# Case study: a nanobody against immunity protein 22

The target is immunity protein 22 from *Acinetobacter*, and the binder is a nanobody; each chain is numbered sequentially from its first residue.

Target sequence: MQKNDYVSIWGGVLDSHDSLNSYTFNDYSWDGEFVGSSFSKEFEIDFVDDDFIEKDFHNLTSNFEIILDGFSYSDKIKEEIALKGFRLPFPINSIILIYNYSYELDKTTENFTFLCAVPYK

Starting nanobody sequence: QVQLQESGGGLVQAGGSLRLSCTTSGLTSSSVLLSWFRQAPGEEREFVGAILTSDDNTDYADSVKGRFTISRDNAKNTFYLQMNSLKTEDTAVYYCAALEIPGVVISPDNLYWGQGTQVTVSS

Here is the predicted structure of the unmutated complex.
Amino acid sequence: MQKNDYVSIWGGVLDSHDSLNSYTFNDYSWDGEFVGSSFSKEFEIDFVDDDFIEKDFHNLTSNFEIILDGFSYSDKIKEEIALKGFRLPFPINSIILIYNYSYELDKTTENFTFLCAVPYK
Amino acid sequence: QVQLQESGGGLVQAGGSLRLSCTTSGLTSSSVLLSWFRQAPGEEREFVGAILTSDDNTDYADSVKGRFTISRDNAKNTFYLQMNSLKTEDTAVYYCAALEIPGVVISPDNLYWGQGTQVTVSS
């Protein structure tokens, strides 16, 4: 759900940057209505504002200090993840952030999983 | 059916080296995350390292970085764990595992597992 000052975070392992781009590509109908991406459909997200999405395909790691380097608000996000004590049990190479959104399901698909939602401001 | 089988375990003195092998069959995905885990008695199974077959990208647990290396031989459907500068703390049953890509690991049930091979490092 839309929620100011929160960011929702998903992760997984994909074979390439092109696969992440394809996975997250938002499609629209002929009349401009949001259709979504494989990502948004898998996680039952009714609408994603493209201006609030950041994503990265990176070298395999479980270390959020490395994964989130260069992201908007990264210092605060890293701090809030640490405060939650959230840890990755296995390395990932793909990450998706949606700002001003708090995902309320605890969902894992065969492709990706919801990791956490944290304040970013 | 997906099958993984480890070999190469044994007894080795501290400071020594050992190479484990894992043969794979039945994997249908064009990309696989091939990994090694280990489990000491009374402890939980822990991640050791992984290699992604699409780009040979690797990651290692901090406890083994610089000492252990993963490599693979596509022609033999085999990947390896080269373990150098072994310590008594490395004593464990070592398991190979595979995740067909795309995927994510949340629990051990997401992986295909081998049966394990014992590595014992003596002082």

Every structure and every binding outcome below is computed, not measured, and any of them could be wrong.

## CDR3 beside N111

The first design changes P102, in the binder's CDR3, to isoleucine: P102I. The modelled interaction gets much weaker, so the starting nanobody stays the parent. In the parent, P102 rests against the target's N111. I102 makes no lasting contact, and the whole binder settles in a shifted position. There, S35 no longer touches target F90, and G103 loses its backbone-to-backbone hydrogen bond with V13. One plausible reason is that isoleucine lacks the rigid ring with which proline restrains a loop.

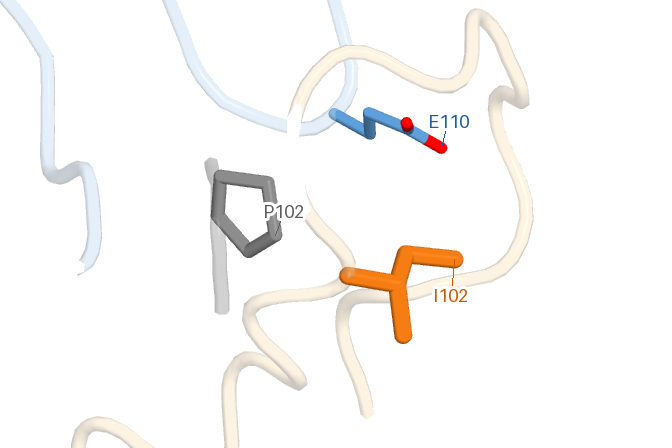
P102I, with the parent binder laid onto the new pose: the old side chain is gray, the new one orange and the target's E110 blue. Each close-up shows one of several predicted models, with close polar atoms joined by dashes; the text follows the consensus of the predictions, so the two can differ.

The next design tries a long, positively charged side chain at the same place, P102R. Computed binding again goes down by a wide margin, and the edit is dropped. R102 only grazes the target's E110 and N111, despite the opposite charge of E110. The pose shifts once more, and both S35 and F47 lose their contact with F90. Arginine, like isoleucine, cannot supply proline's rigidity, which may matter more here than reach or charge.

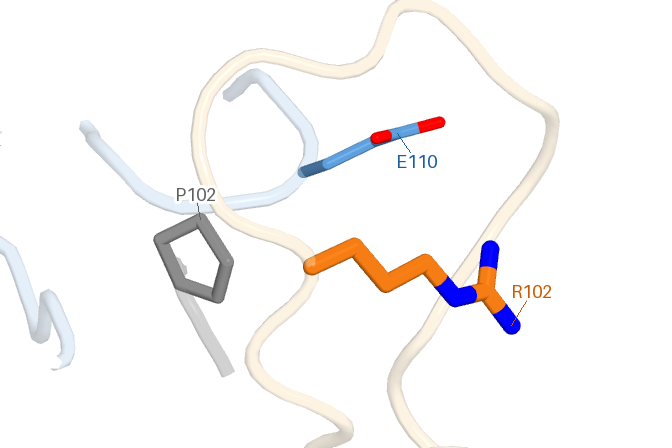
P102R, with the parent binder laid onto the new pose and the target's E110 drawn.

## CDR1 and CDR2 around F90 and L60

L33 sits in CDR1, where it touches the target's L60 and F90. The edit L33V shortens it while keeping it hydrophobic. Computed binding goes up, and this design becomes the new parent. V33 gives up L60 but keeps F90, while the binder's L99 and L111 now reach F90 too. In CDR2, D59 gains a hydrogen bond to the backbone of target S62, while N57 loses one to the backbone of L60. The smaller side chain may leave its neighbors more room around F90.

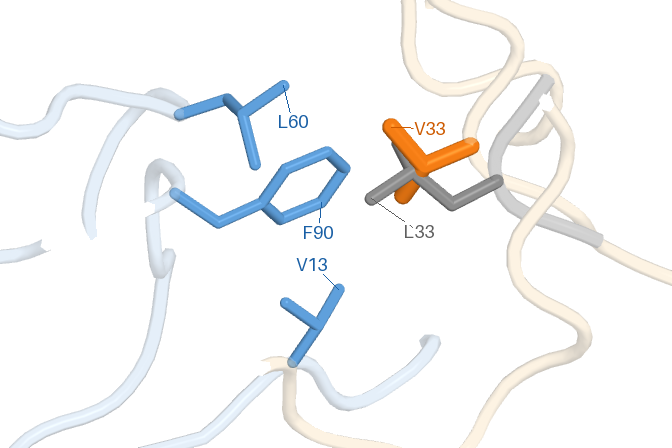
L33V, with the target's V13, L60 and F90 drawn.

In this parent, CDR2 residue D59 lies against the target's T61 and P91 and hydrogen-bonds to S62, both to its backbone and to its side chain. The edit D59S replaces the acid with a small, neutral, polar residue. The modelled interaction gets much weaker, and the parent is kept. S59 still touches P91, and now L60, but both bonds to S62 are gone. N57 regains its bond to the backbone of L60, which does not make up the predicted loss. Serine is shorter than aspartate and uncharged, so it is probably less able to hold S62.

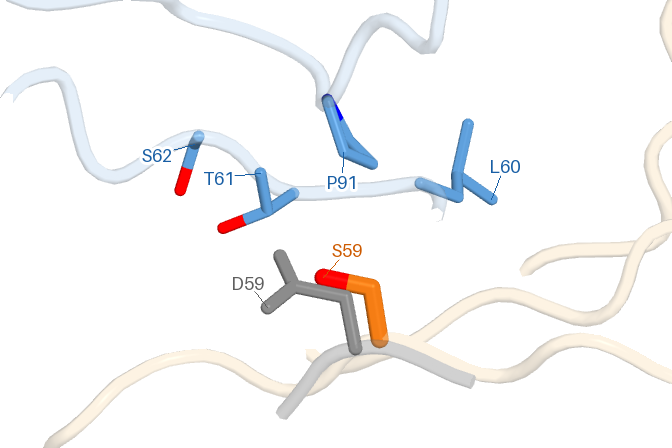
D59S, with the target's L60, T61, S62 and P91 drawn.

## The CDR3 backbone at V13

G103 is the CDR3 residue next to P102, and it pairs with the target's V13 through a backbone-to-backbone hydrogen bond. G103L adds a bulky hydrophobic side chain. Computed binding falls steeply, and the parent stands. L103 makes only glancing contact with E110 and N111, and the bond to V13 disappears. The pose shifts, and S35 and F47 come away from F90. There may simply be little space for a side chain here.

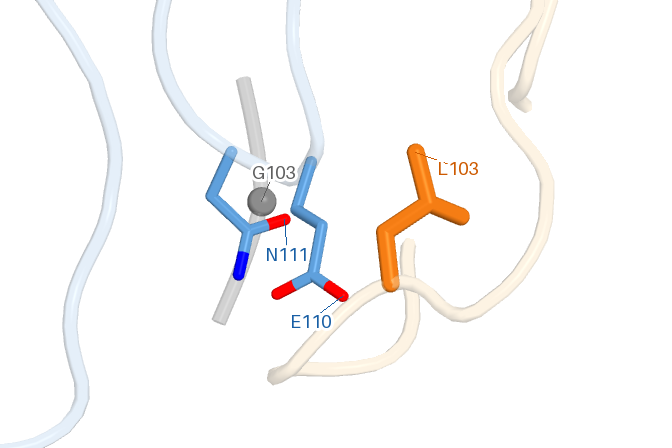
G103L, with the parent binder laid onto the new pose and the target's E110 and N111 drawn.

G103R puts a long, charged side chain at the same position. This design, too, is predicted to bind far less well, and it is not carried forward. R103 brushes against E110 without forming a definite charge pair, and the bond to V13 is lost. S35 and F47 again lose F90, and V104 loses the target's F112. A large side chain at 103 seems costly whether it is greasy or charged.

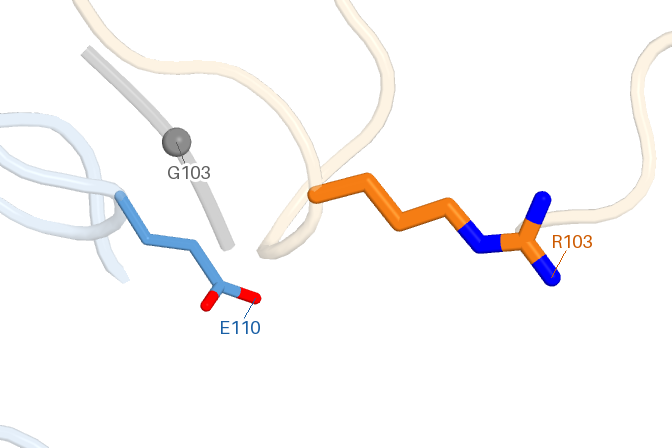
G103R, with the parent binder laid onto the new pose and the target's E110 drawn.

## CDR2 at S62 and CDR3 at N111

The next design returns to CDR2 with D59H, exchanging the acid for a larger aromatic ring that can still hydrogen-bond. The modelled interaction gets weaker, though the drop is smaller than with serine, and the parent remains. H59 keeps T61 and P91, adds L60, and bonds to the backbone of L60. What it lacks is either bond to S62. The loss of aspartate's negative charge, common to both edits here, may be part of the cost.

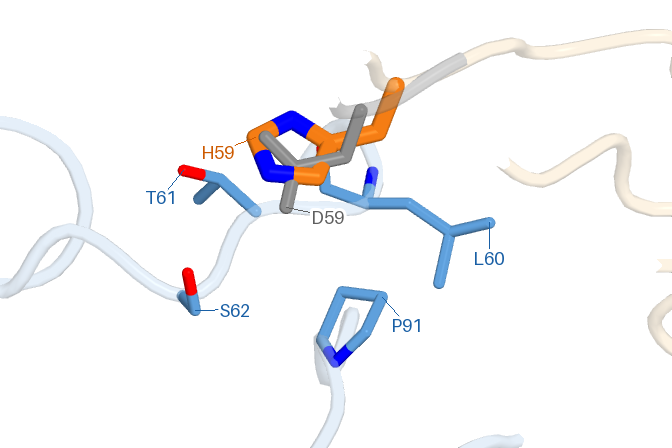
D59H, with the target's L60, T61, S62 and P91 drawn.

P102G takes the side chain away altogether from a residue that, in this parent, touches the target's L14 and N111. Computed binding drops sharply, and the edit is rejected. The backbone of G102 does hydrogen-bond to N111, and V105, I106 and P108 pick up new contacts. Against that, G103 loses its bond with V13, and S35 and F47 lose F90. Glycine is the most flexible residue, so this result also fits the idea that the loop needs proline's stiffness.

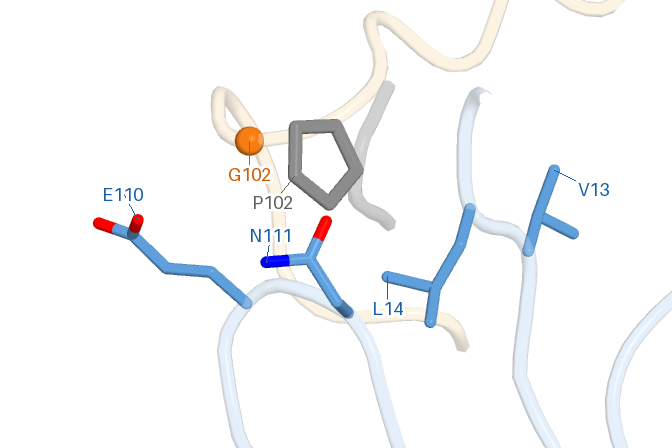
P102G, with the target's V13, L14, E110 and N111 drawn.

## The hydrophobic side of CDR3

V105, further along CDR3, touches the target's F90. V105Y offers a much larger aromatic surface. The modelled interaction nevertheless becomes much weaker, and the parent is unchanged. Y105 keeps F90 and adds I92 and T113, yet its surroundings suffer: L99 loses F90, V104 loses G12, and G103 loses its bond with V13. The ring is probably too big to fit without disturbing its neighbors.

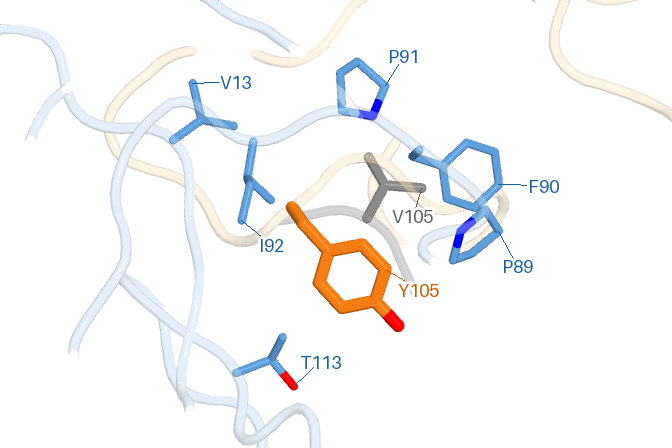
V105Y, with the target's V13, P89, F90, P91, I92 and T113 drawn.

V105W goes larger still. Computed binding again goes down strongly, so valine stays. W105 spreads over L88, P89, F90, P91 and I92, far more of the target than valine covers. Meanwhile, F47 loses F90 and V104 loses G12. Size is again the likely problem, and the pair of edits shows that more contact from one residue need not mean stronger predicted binding.

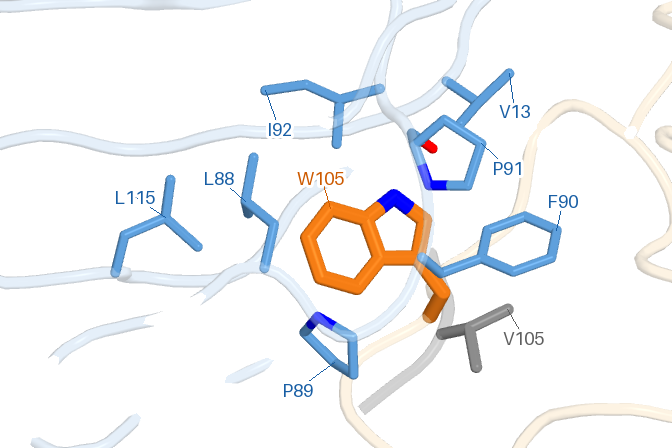
V105W, with the target's V13, L88, P89, F90, P91, I92 and L115 drawn.

Next to it, I106 lies against the target's T108 and T113. I106Y replaces this branched aliphatic side chain with a polar-tipped aromatic one. The result is a large predicted loss, and the parent holds. Y106 leaves both threonines for V13, F90 and P91, a region that other binder residues already use. L99 then loses F90, and G103 loses its bond with V13. The bulk of the tyrosine probably crowds them.

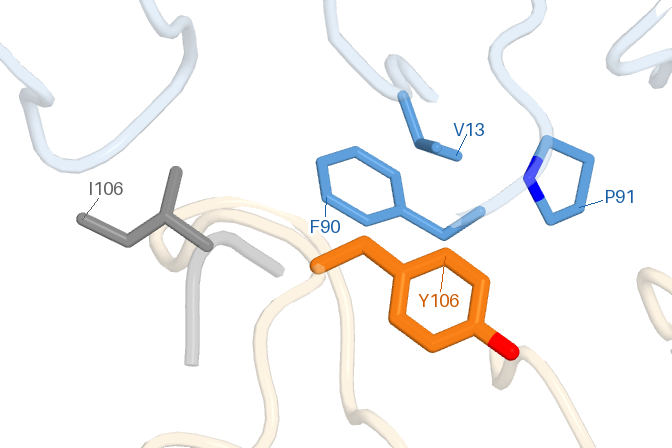
I106Y, with the parent binder laid onto the new pose and the target's V13, F90 and P91 drawn.

## CDR1 beside F90 and D15

S35, in CDR1, is a small residue touching the target's F90. S35D makes it larger and negatively charged. Computed binding falls heavily, and serine is retained. D35 has no lasting contact with the target, L111 loses F90, and I106 loses T108. A charge is a poor match for the hydrophobic surroundings of F90, which likely explains much of the effect.

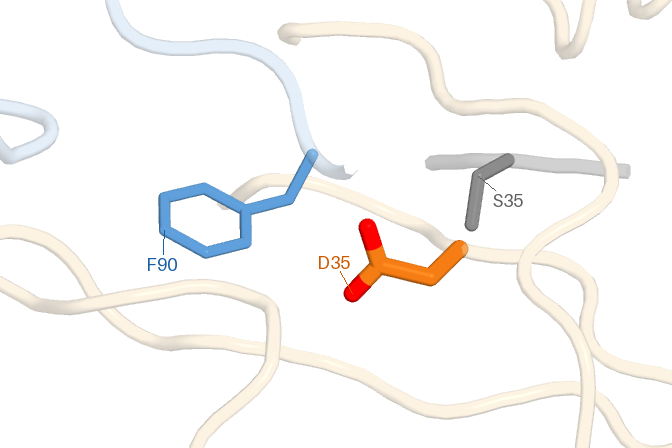
S35D, with the target's F90 drawn.

S31, also in CDR1, lies at the edge of the interface, just grazing the target's D15. S31A removes only its hydroxyl group. Even so, the modelled interaction gets much weaker, and the parent survives. A31 grazes D15 just as before. The changes are elsewhere: S35 loses F90, V104 loses F112, and G103 swaps its backbone partner from V13 to E110. The contacts at position 31 do not explain why so small an edit would cause this.

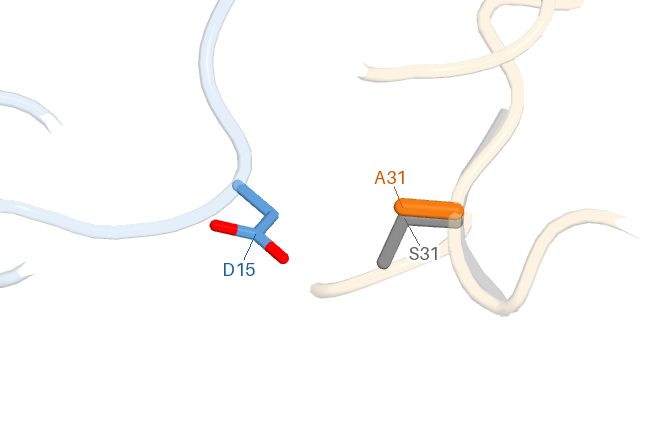
S31A, with the target's D15 drawn.

## CDR3 from V13 to D15

I101 begins the stretch of CDR3 that meets the target's V13 and D15. I101V trims it slightly and keeps its branched, hydrophobic character. Computed binding goes up, and this design replaces the parent. V101 holds V13 and D15 and also touches L14. N57 regains its bond to the backbone of L60, while D59 gives up its bond to the backbone of S62. The slimmer side chain may fit this stretch more closely.

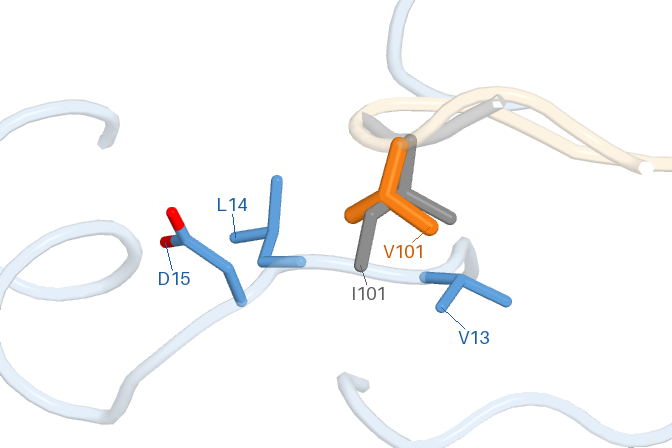
I101V, with the target's V13, L14 and D15 drawn.

G103S tests the smallest side chain yet at the glycine position. The modelled interaction gets much weaker, and the parent is left as it is. This time the backbone bond with V13 is intact, so the contacts offer no clear reason. Along with the leucine and arginine results, it suggests that position 103 tolerates almost nothing beyond glycine.

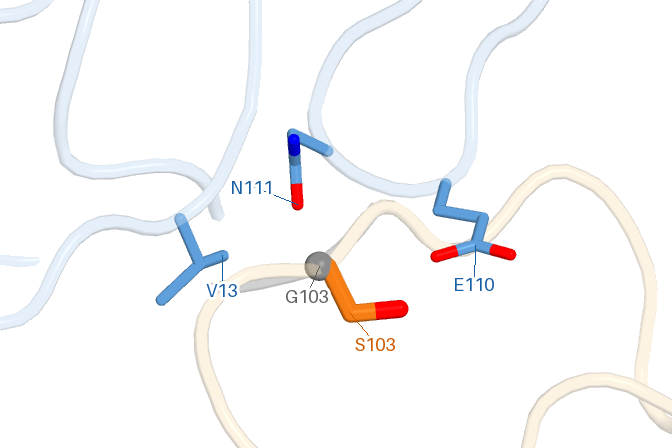
G103S, with the target's V13, E110 and N111 drawn.

## The assembled interface

The best design overall is the starting nanobody with L33V and I101V, and its predicted binding is far stronger than the starting point's.

Final nanobody sequence: QVQLQESGGGLVQAGGSLRLSCTTSGLTSSSVVLSWFRQAPGEEREFVGAILTSDDNTDYADSVKGRFTISRDNAKNTFYLQMNSLKTEDTAVYYCAALEVPGVVISPDNLYWGQGTQVTVSS

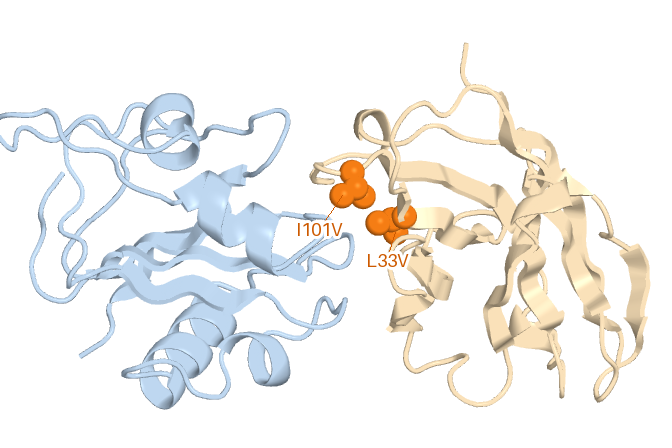
The whole final complex, with the target pale blue, the binder pale orange and the side chains that differ from the start shown as orange spheres.

## What this target wants from a binder

The predictions favor a binder built around the target's F90. It is met by V33, S35, F37, F47, L99, V105 and L111, mostly hydrophobic side chains of modest size apart from the two framework phenylalanines. Valine is favored over leucine at 33 and over isoleucine at 101, where it covers V13, L14 and D15. At 105, valine is favored over tyrosine and tryptophan, and at 106 isoleucine, beside T108 and T113, is favored over tyrosine.

CDR3 also seems to need its particular backbone. Proline at 102 and glycine at 103 outdo every replacement tried, with G103 pairing with V13.

In CDR2, N57 hydrogen-bonds to N59 and to the backbone of L60. Aspartate is favored at 59 over serine and histidine, but its bonds to S62 are absent from the final model, so they cannot be the whole reason.

What to avoid, then, is extra bulk at 105 and 106, any side chain at 103, a flexible or non-proline residue at 102, and a negative charge at 35. Serine at 31 is best left alone, though the reason is unclear. The advice for 31, 33, 35, 101 and 106 rests on a single substitution each, so it is the more tentative part.